Supplementary note: computed effects of single substitutions in a 64-residue minibinder against FabZ

The target was 3-hydroxyacyl-[acyl-carrier-protein] dehydratase FabZ from Bacteroidota, of which the modelled sequence may be one domain.

Target sequence: MIKKPPFDIYADPIYDINQIKAILPHRSPFLLVDKVLEMSEGHIVAQKNVTMDEPFFQGHFPDEPLMPGVLLVEAMAQAGGIFVLNTVEEPHLYSTYFLKIYKVRFRAKVVPGDVVIFSIELTSPIKRGICSIRGEAFVGNKVVMEAELMAQITKNKQK

Starting binder, the first baseline: ESALARAKRMTVDELFRAAGEAQREANQYPDLEISFVIGPENRDVPPWVQALAALLEELARRRQ

A model of the two together, with the target as the first chain:
């Protein structure tokens, strides 16, 4: 069951950015999750602050700064990745690959100054490295995006 | 030429602009449900949906 607002964005986070960087391999400008507010069996709640100096606002659009929805989907997937990878040994050795993205709705714009909360649940147990989640993104009490994601989690063997 | 092939040739700034343009189109349909499989199989959807899928696939490829 998707947790609904309100969320306390000023409480001490479950994971701060340094703890997230220890779990996810992504780095600026592609790391899109700032903190984890809540995490329990089958749920994660993550936060993205959207600021005017983000690279994805440069030159588009002078009269209407707009966060691209594909970046919202990517951020949601990263939050799902934290949820999956926080329990594995050496999470930095893993990659995630989208398999399906479905039931996507872009309900409202996301603009500079927004604090986006991704509320995510597993829709099935993780089997054979396949993770399935359902998520909603909120600005305040408003759902701005929703999606279901299926991803493959794979341990990398590079060296 | 496919949307994915075009995305692969883009700089990061071009990718973000294309993503913003696709999102501006998507915002006209706040109740529309979109589903897609990552890859070239999205040919039967509107061009802006094809662009969204291609941009997401290429963004995911570059974050590795």

All structures described here were modelled, and the binding outcomes were likewise estimated by computation from the predicted interfaces; none has been measured.

A quick pass on R17K, in the binder's second helix, predicted a binding-neutral change. In the baseline, R17 lay against the target's H60, and K17 did the same. Both side chains are long and positively charged, which probably explains why the exchange made so little difference. The baseline was unchanged.

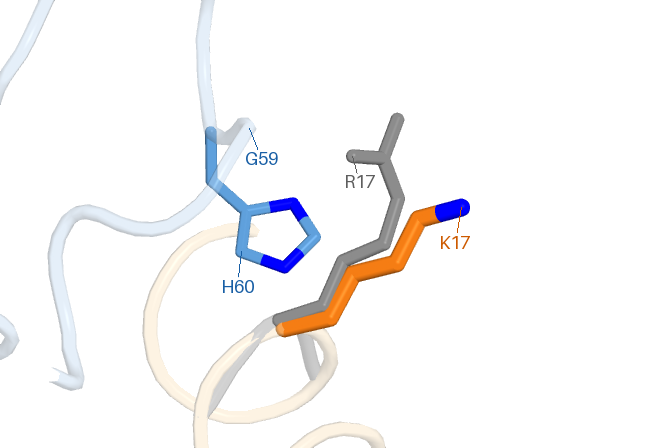
Close-up of R17K beside target residues G59 and H60, with the old side chain in gray, the new one in orange and the target in blue. These views use one predicted model apiece and draw its polar contacts as dashes; only those that persist from model to model count as bonds in the text.

The mutant bearing A60R, in the third helix, was predicted to stick to the target about as well as the baseline. A60 had made only a small contact with the target's F98. R60 kept that contact and added a salt bridge to E74 and hydrogen bonds to T96, including one to its backbone. Meanwhile, the binder's L56 lost its contacts with V73 and I101, and L59 lost L71. The new polar contacts may simply have been offset by the lost nonpolar ones. A60 was retained.

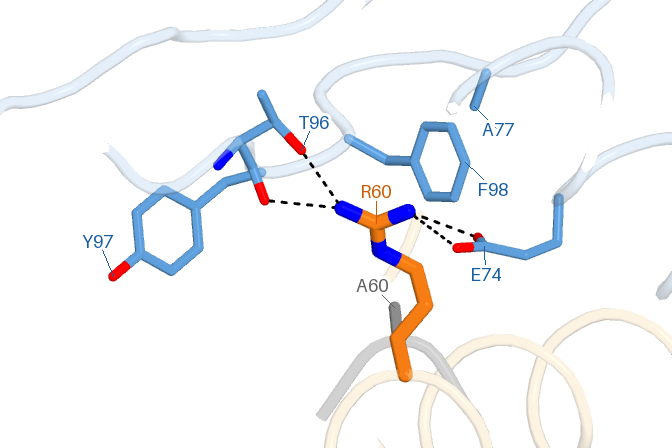
Close-up of A60R with target residues E74, A77, T96, Y97 and F98.

As long as R63G was included, near the end of the third helix, the binder was predicted to outbind the baseline by a wide margin. R63 had formed a salt bridge with the target's E74 and hydrogen bonds to H26 and T96. G63 gave all of these up and only skirted P25, H26, R27 and F30. Elsewhere, the binder's N27 gained contact with K109, while Q64 reached H26 and the backbone of T96. These small gains do not obviously account for so large an improvement, and the contacts leave it unexplained. R63G was carried forward into the baseline.

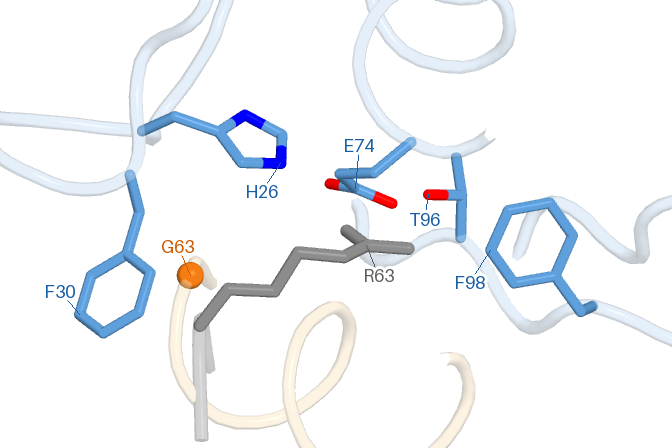
Close-up of R63G with target residues H26, F30, E74, T96 and F98.

A quick pass on R17Y, back in the second helix, suggested no real effect on predicted binding. In the new baseline, the R17 side chain hydrogen-bonded to the backbone of the target's G59; Y17 lost that bond and rested on H60 instead. The contact between the binder's N27 and K109 also disappeared. With lysine and tyrosine both tolerated, the position appeared to need neither a positive charge nor one particular contact. R17 stayed.

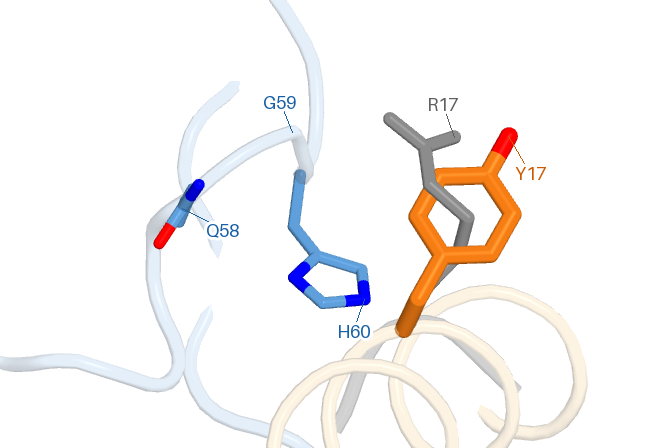
Close-up of R17Y with target residues Q58, G59 and H60.

The binder bearing Q23E, also in the second helix, was predicted to stick to the target far worse than the baseline. Q23 had lain against the target's L66, P68, G69 and F106 while its side chain hydrogen-bonded to the backbone of G69. E23 kept the hydrogen bond but lost the packing, and the binder's L56 came away from V70. A likely reason is that a negative charge is poorly suited to this largely nonpolar patch, where neutral glutamine can sit more easily. Q23 was kept.

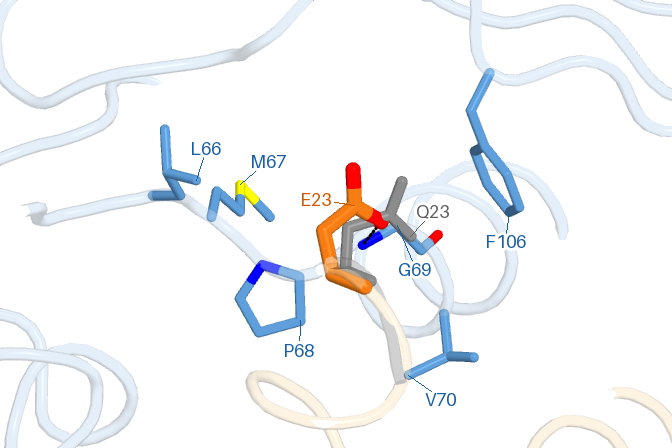
Close-up of Q23E with target residues L66, M67, P68, G69, V70 and F106.

As long as I38G was included, in the first strand, the binder was predicted to underperform the baseline by a large margin. I38 had packed against the target's F98, L99 and I101, and its backbone had paired with that of L99. G38 held no steady contact with the target. Strand pairing appeared instead between the binder's L32 and the target's K103 and V104, while A19, E21 and Q23 lost contacts with P68, F61 and L66. Removing the nonpolar side chain probably cost the strand its anchor here. I38 was retained.

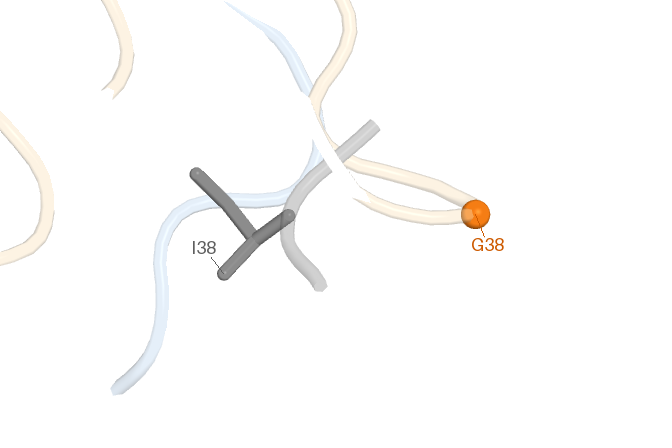
Close-up of I38G, with the old binder laid onto the new pose and no target residue close enough to be drawn.

A quick pass on I38D, at the same strand position, indicated that it would hurt predicted binding badly. D38, like G38, lost the contacts with F98, L99 and I101 and the backbone pairing with L99. The binder's E33 picked up a salt bridge with the target's K100 and touched Y102, but the second helix again lost its contacts with P68, F61 and L66. A charged side chain is a poor substitute for isoleucine among such nonpolar neighbors, which may explain the loss. The baseline did not change.

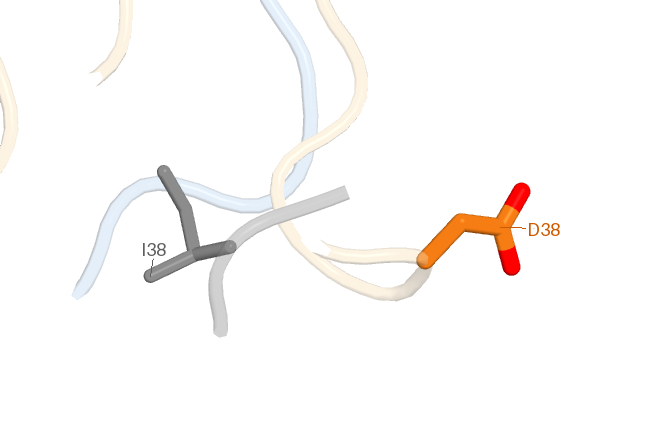
Close-up of I38D, with the old binder laid onto the new pose and no target residue close enough to be drawn.

The mutant bearing I38F was predicted to stick to the target about as well as the baseline. F38 preserved everything I38 had done: packing on the target's F98, L99 and I101, and backbone pairing with L99. Minor changes occurred elsewhere, with the binder's I34 moving from V104 to F106. Taken with the glycine and aspartate mutants, this suggests that the position needs a sizable nonpolar side chain, without requiring isoleucine itself. I38 nevertheless remained in the baseline.

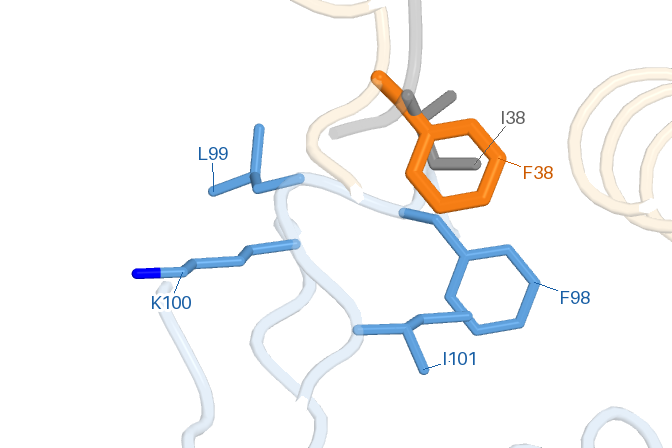
Close-up of I38F with target residues F98, L99, K100 and I101.

As long as F16Y was included, in the second helix, the binder was predicted to track the baseline closely. F16 had packed against the target's P55, F56 and L71, and Y16 touched the same three residues. The binder's N27 and Q64 lost their contacts with K109 and T96, with little apparent consequence. Tyrosine keeps the aromatic ring, which is probably what mattered most in this nonpolar pocket. F16 stayed.

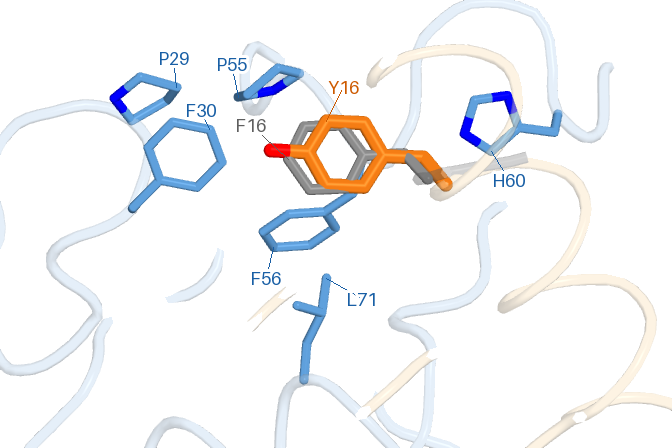
Close-up of F16Y with target residues P29, F30, P55, F56, H60 and L71.

A quick pass on A19N, one helical turn further along, suggested that it would hurt predicted binding severely. A19 had made a small nonpolar contact with the target's P68. N19 gained a hydrogen bond to H60 and a contact with V70, yet P68 was lost. Nearby, the binder's F16, E21 and Q23 parted from P55, F61 and L66. The larger, polar side chain may have disturbed its neighbors' packing by more than its own new contacts could repay. A19 was retained.

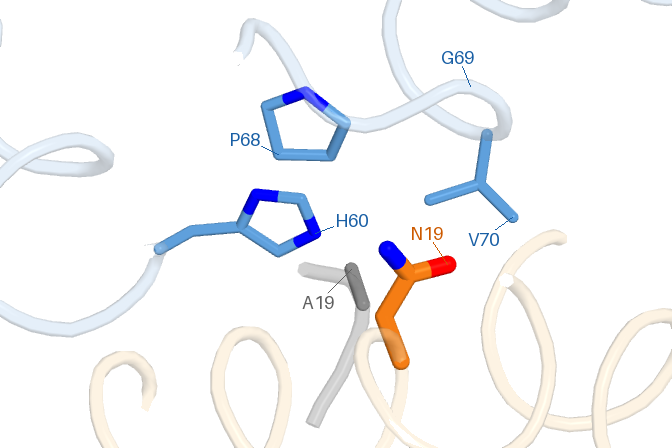
Close-up of A19N with target residues H60, P68, G69 and V70.

The binder bearing P47V, at the beginning of the third helix, was predicted to stick to the target far better than the baseline. P47 had made no steady contact. V47 packed against the target's E74, A77 and I101, and its backbone hydrogen-bonded to E74. The binder's L32 and I34 also gained F106, and R43 gained Y97, although Q23, N27 and I38 each lost a contact. Valine's nonpolar side chain, on a backbone freer than proline's to hydrogen-bond, plausibly suited this spot. P47V joined R63G in the baseline.

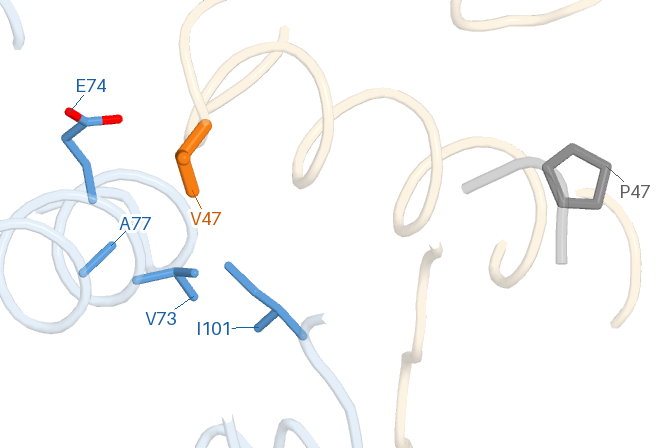
Close-up of P47V, with the old binder laid onto the new pose and target residues V73, E74, A77 and I101.

As long as E33D was included, in the loop before the first strand, the binder was predicted to track the baseline closely. E33 had packed against the target's K103 and R105. D33 still packed on K103 and met R105 through a salt bridge. Aspartate is shorter but carries the same negative charge, which likely kept it compatible with these two basic residues. E33 was kept.

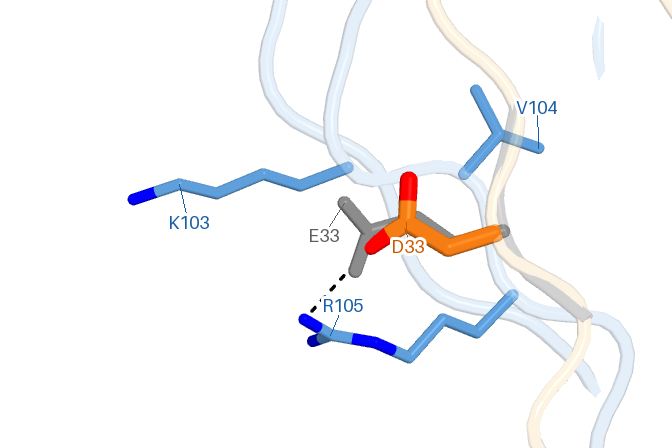
Close-up of E33D with target residues K103, V104 and R105.

A quick pass on S35F, in the first strand, pointed to a large loss of predicted binding. S35 had touched the target's Y102 while its side chain hydrogen-bonded to the backbone of K103. F35 kept Y102 but lost the hydrogen bond, and the modelled pose shifted. The backbone pairing between the binder's I38 and L99 was lost as well. Phenylalanine is bulkier than serine and has no hydroxyl group, and either difference could have contributed. S35 stayed.

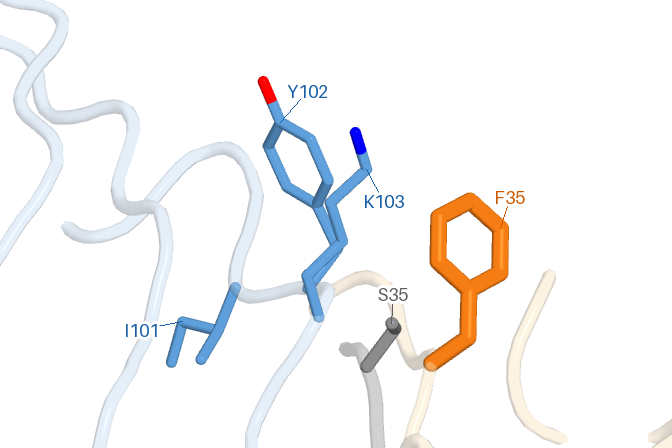
Close-up of S35F with target residues I101, Y102 and K103.

The mutant bearing V47I, at the position altered earlier, was predicted to stick to the target about as well as the baseline. I47 kept the backbone hydrogen bond to E74 and the packing on E74, A77 and I101, and it added F98. The extra reach brought no clear predicted benefit, perhaps because valine already filled most of the useful space. V47 was retained.

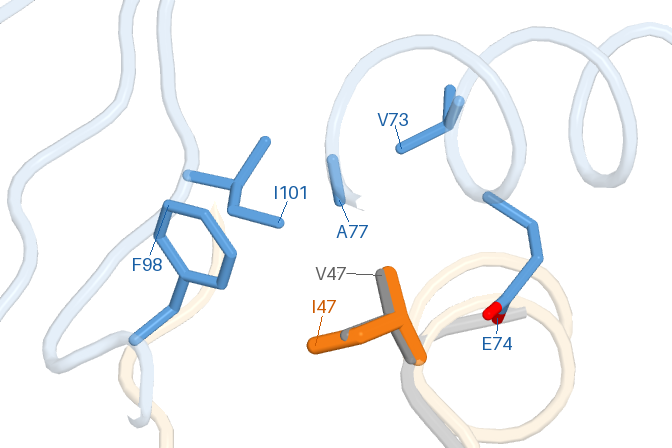
Close-up of V47I with target residues V73, E74, A77, F98 and I101.

As long as A51I was included, in the third helix, the binder was predicted to underperform the baseline by a wide margin. A51 had packed closely on the target's V70 and V73, whereas I51 kept no steady contact. The binder's F16 lost F30, and L32 and I34 both lost F106. Isoleucine is nonpolar, so polarity is not the problem; its size probably is. A51 was kept.

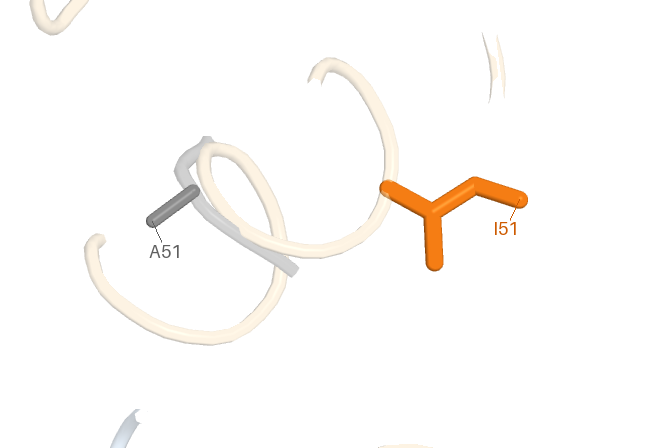
Close-up of A51I, with the old binder laid onto the new pose and no target residue close enough to be drawn.

A quick pass on A51F, at the same helical position, likewise suggested severe harm to predicted binding. F51 also lost V70 and V73. F16 again came away from F30 and L32 from F106, and R43 lost Y97. A second large nonpolar side chain failing in the same way strengthens the inference that there is little room here. The baseline was unchanged.

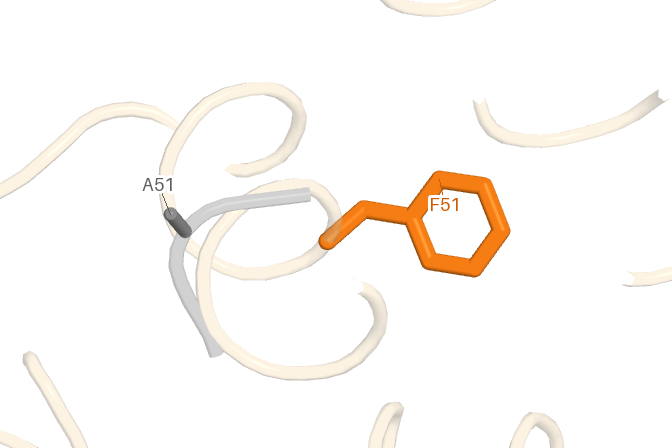
Close-up of A51F, with the old binder laid onto the new pose and no target residue close enough to be drawn.

The binder bearing E33L was predicted to stick to the target far worse than the baseline. L33 still packed on K103 and R105, so those contacts alone do not explain the result. Elsewhere, L32 lost F106, R43 lost Y97 and the V47 backbone lost its hydrogen bond to E74. Leucine has no negative charge to offer the two basic residues, whereas the tolerated aspartate did, which makes charge the likelier requirement. E33 was retained.

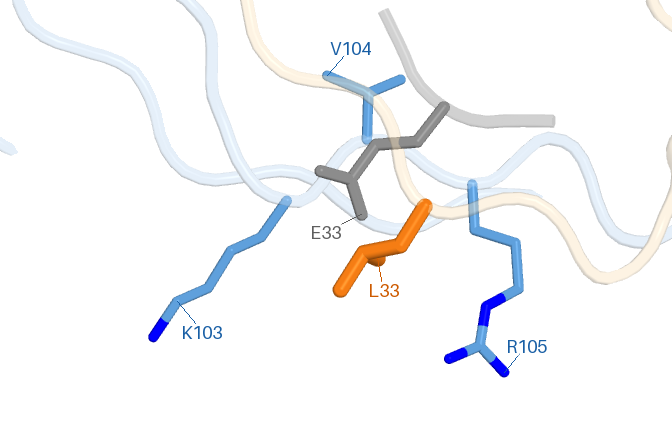
Close-up of E33L with target residues K103, V104 and R105.

The best design overall was therefore the starting binder with R63G and P47V, predicted to bind far better than the start.

Final binder: ESALARAKRMTVDELFRAAGEAQREANQYPDLEISFVIGPENRDVPVWVQALAALLEELARRGQ

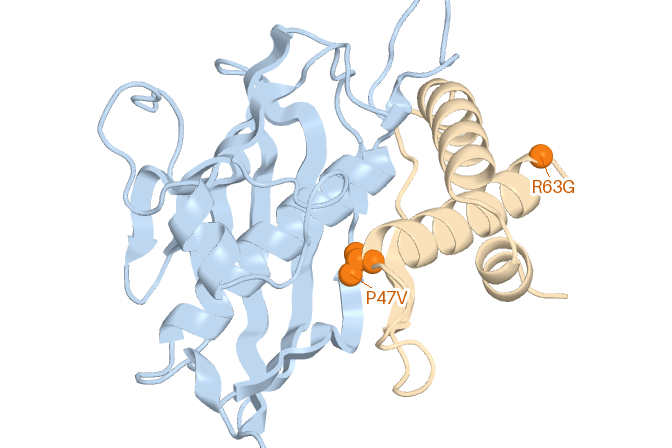
The whole final complex, with the target in pale blue, the binder in pale orange and the side chains that differ from the start as orange spheres.

Taken together, the predictions favored a binder that meets this target with a nonpolar core and well-placed polar edges. In the second helix, they favored an aromatic residue at position 16 against P55, F56 and L71, a small residue at 19 beside P68, and neutral glutamine rather than glutamate at 23. Position 17 was permissive. In the first strand, they favored isoleucine or phenylalanine at 38, near F98 and I101, and serine over phenylalanine at 35. Just before that strand, a negative charge at 33 suited K103 and R105. In the third helix, they favored valine or isoleucine at 47, near E74, A77 and I101, and alanine at 51, close to V70 and V73.

The predictions advised against charge or a missing side chain at 38, large side chains at 51, and loss of the acid at 33. Contact counting was an unreliable guide: arginine at 60 gained a salt bridge without a predicted benefit, and glycine at 63 lost one yet ranked far better. That last preference remains unexplained, and no other residue was tried at 63. P47V was tested only with R63G already present, so its effect without that change is unknown.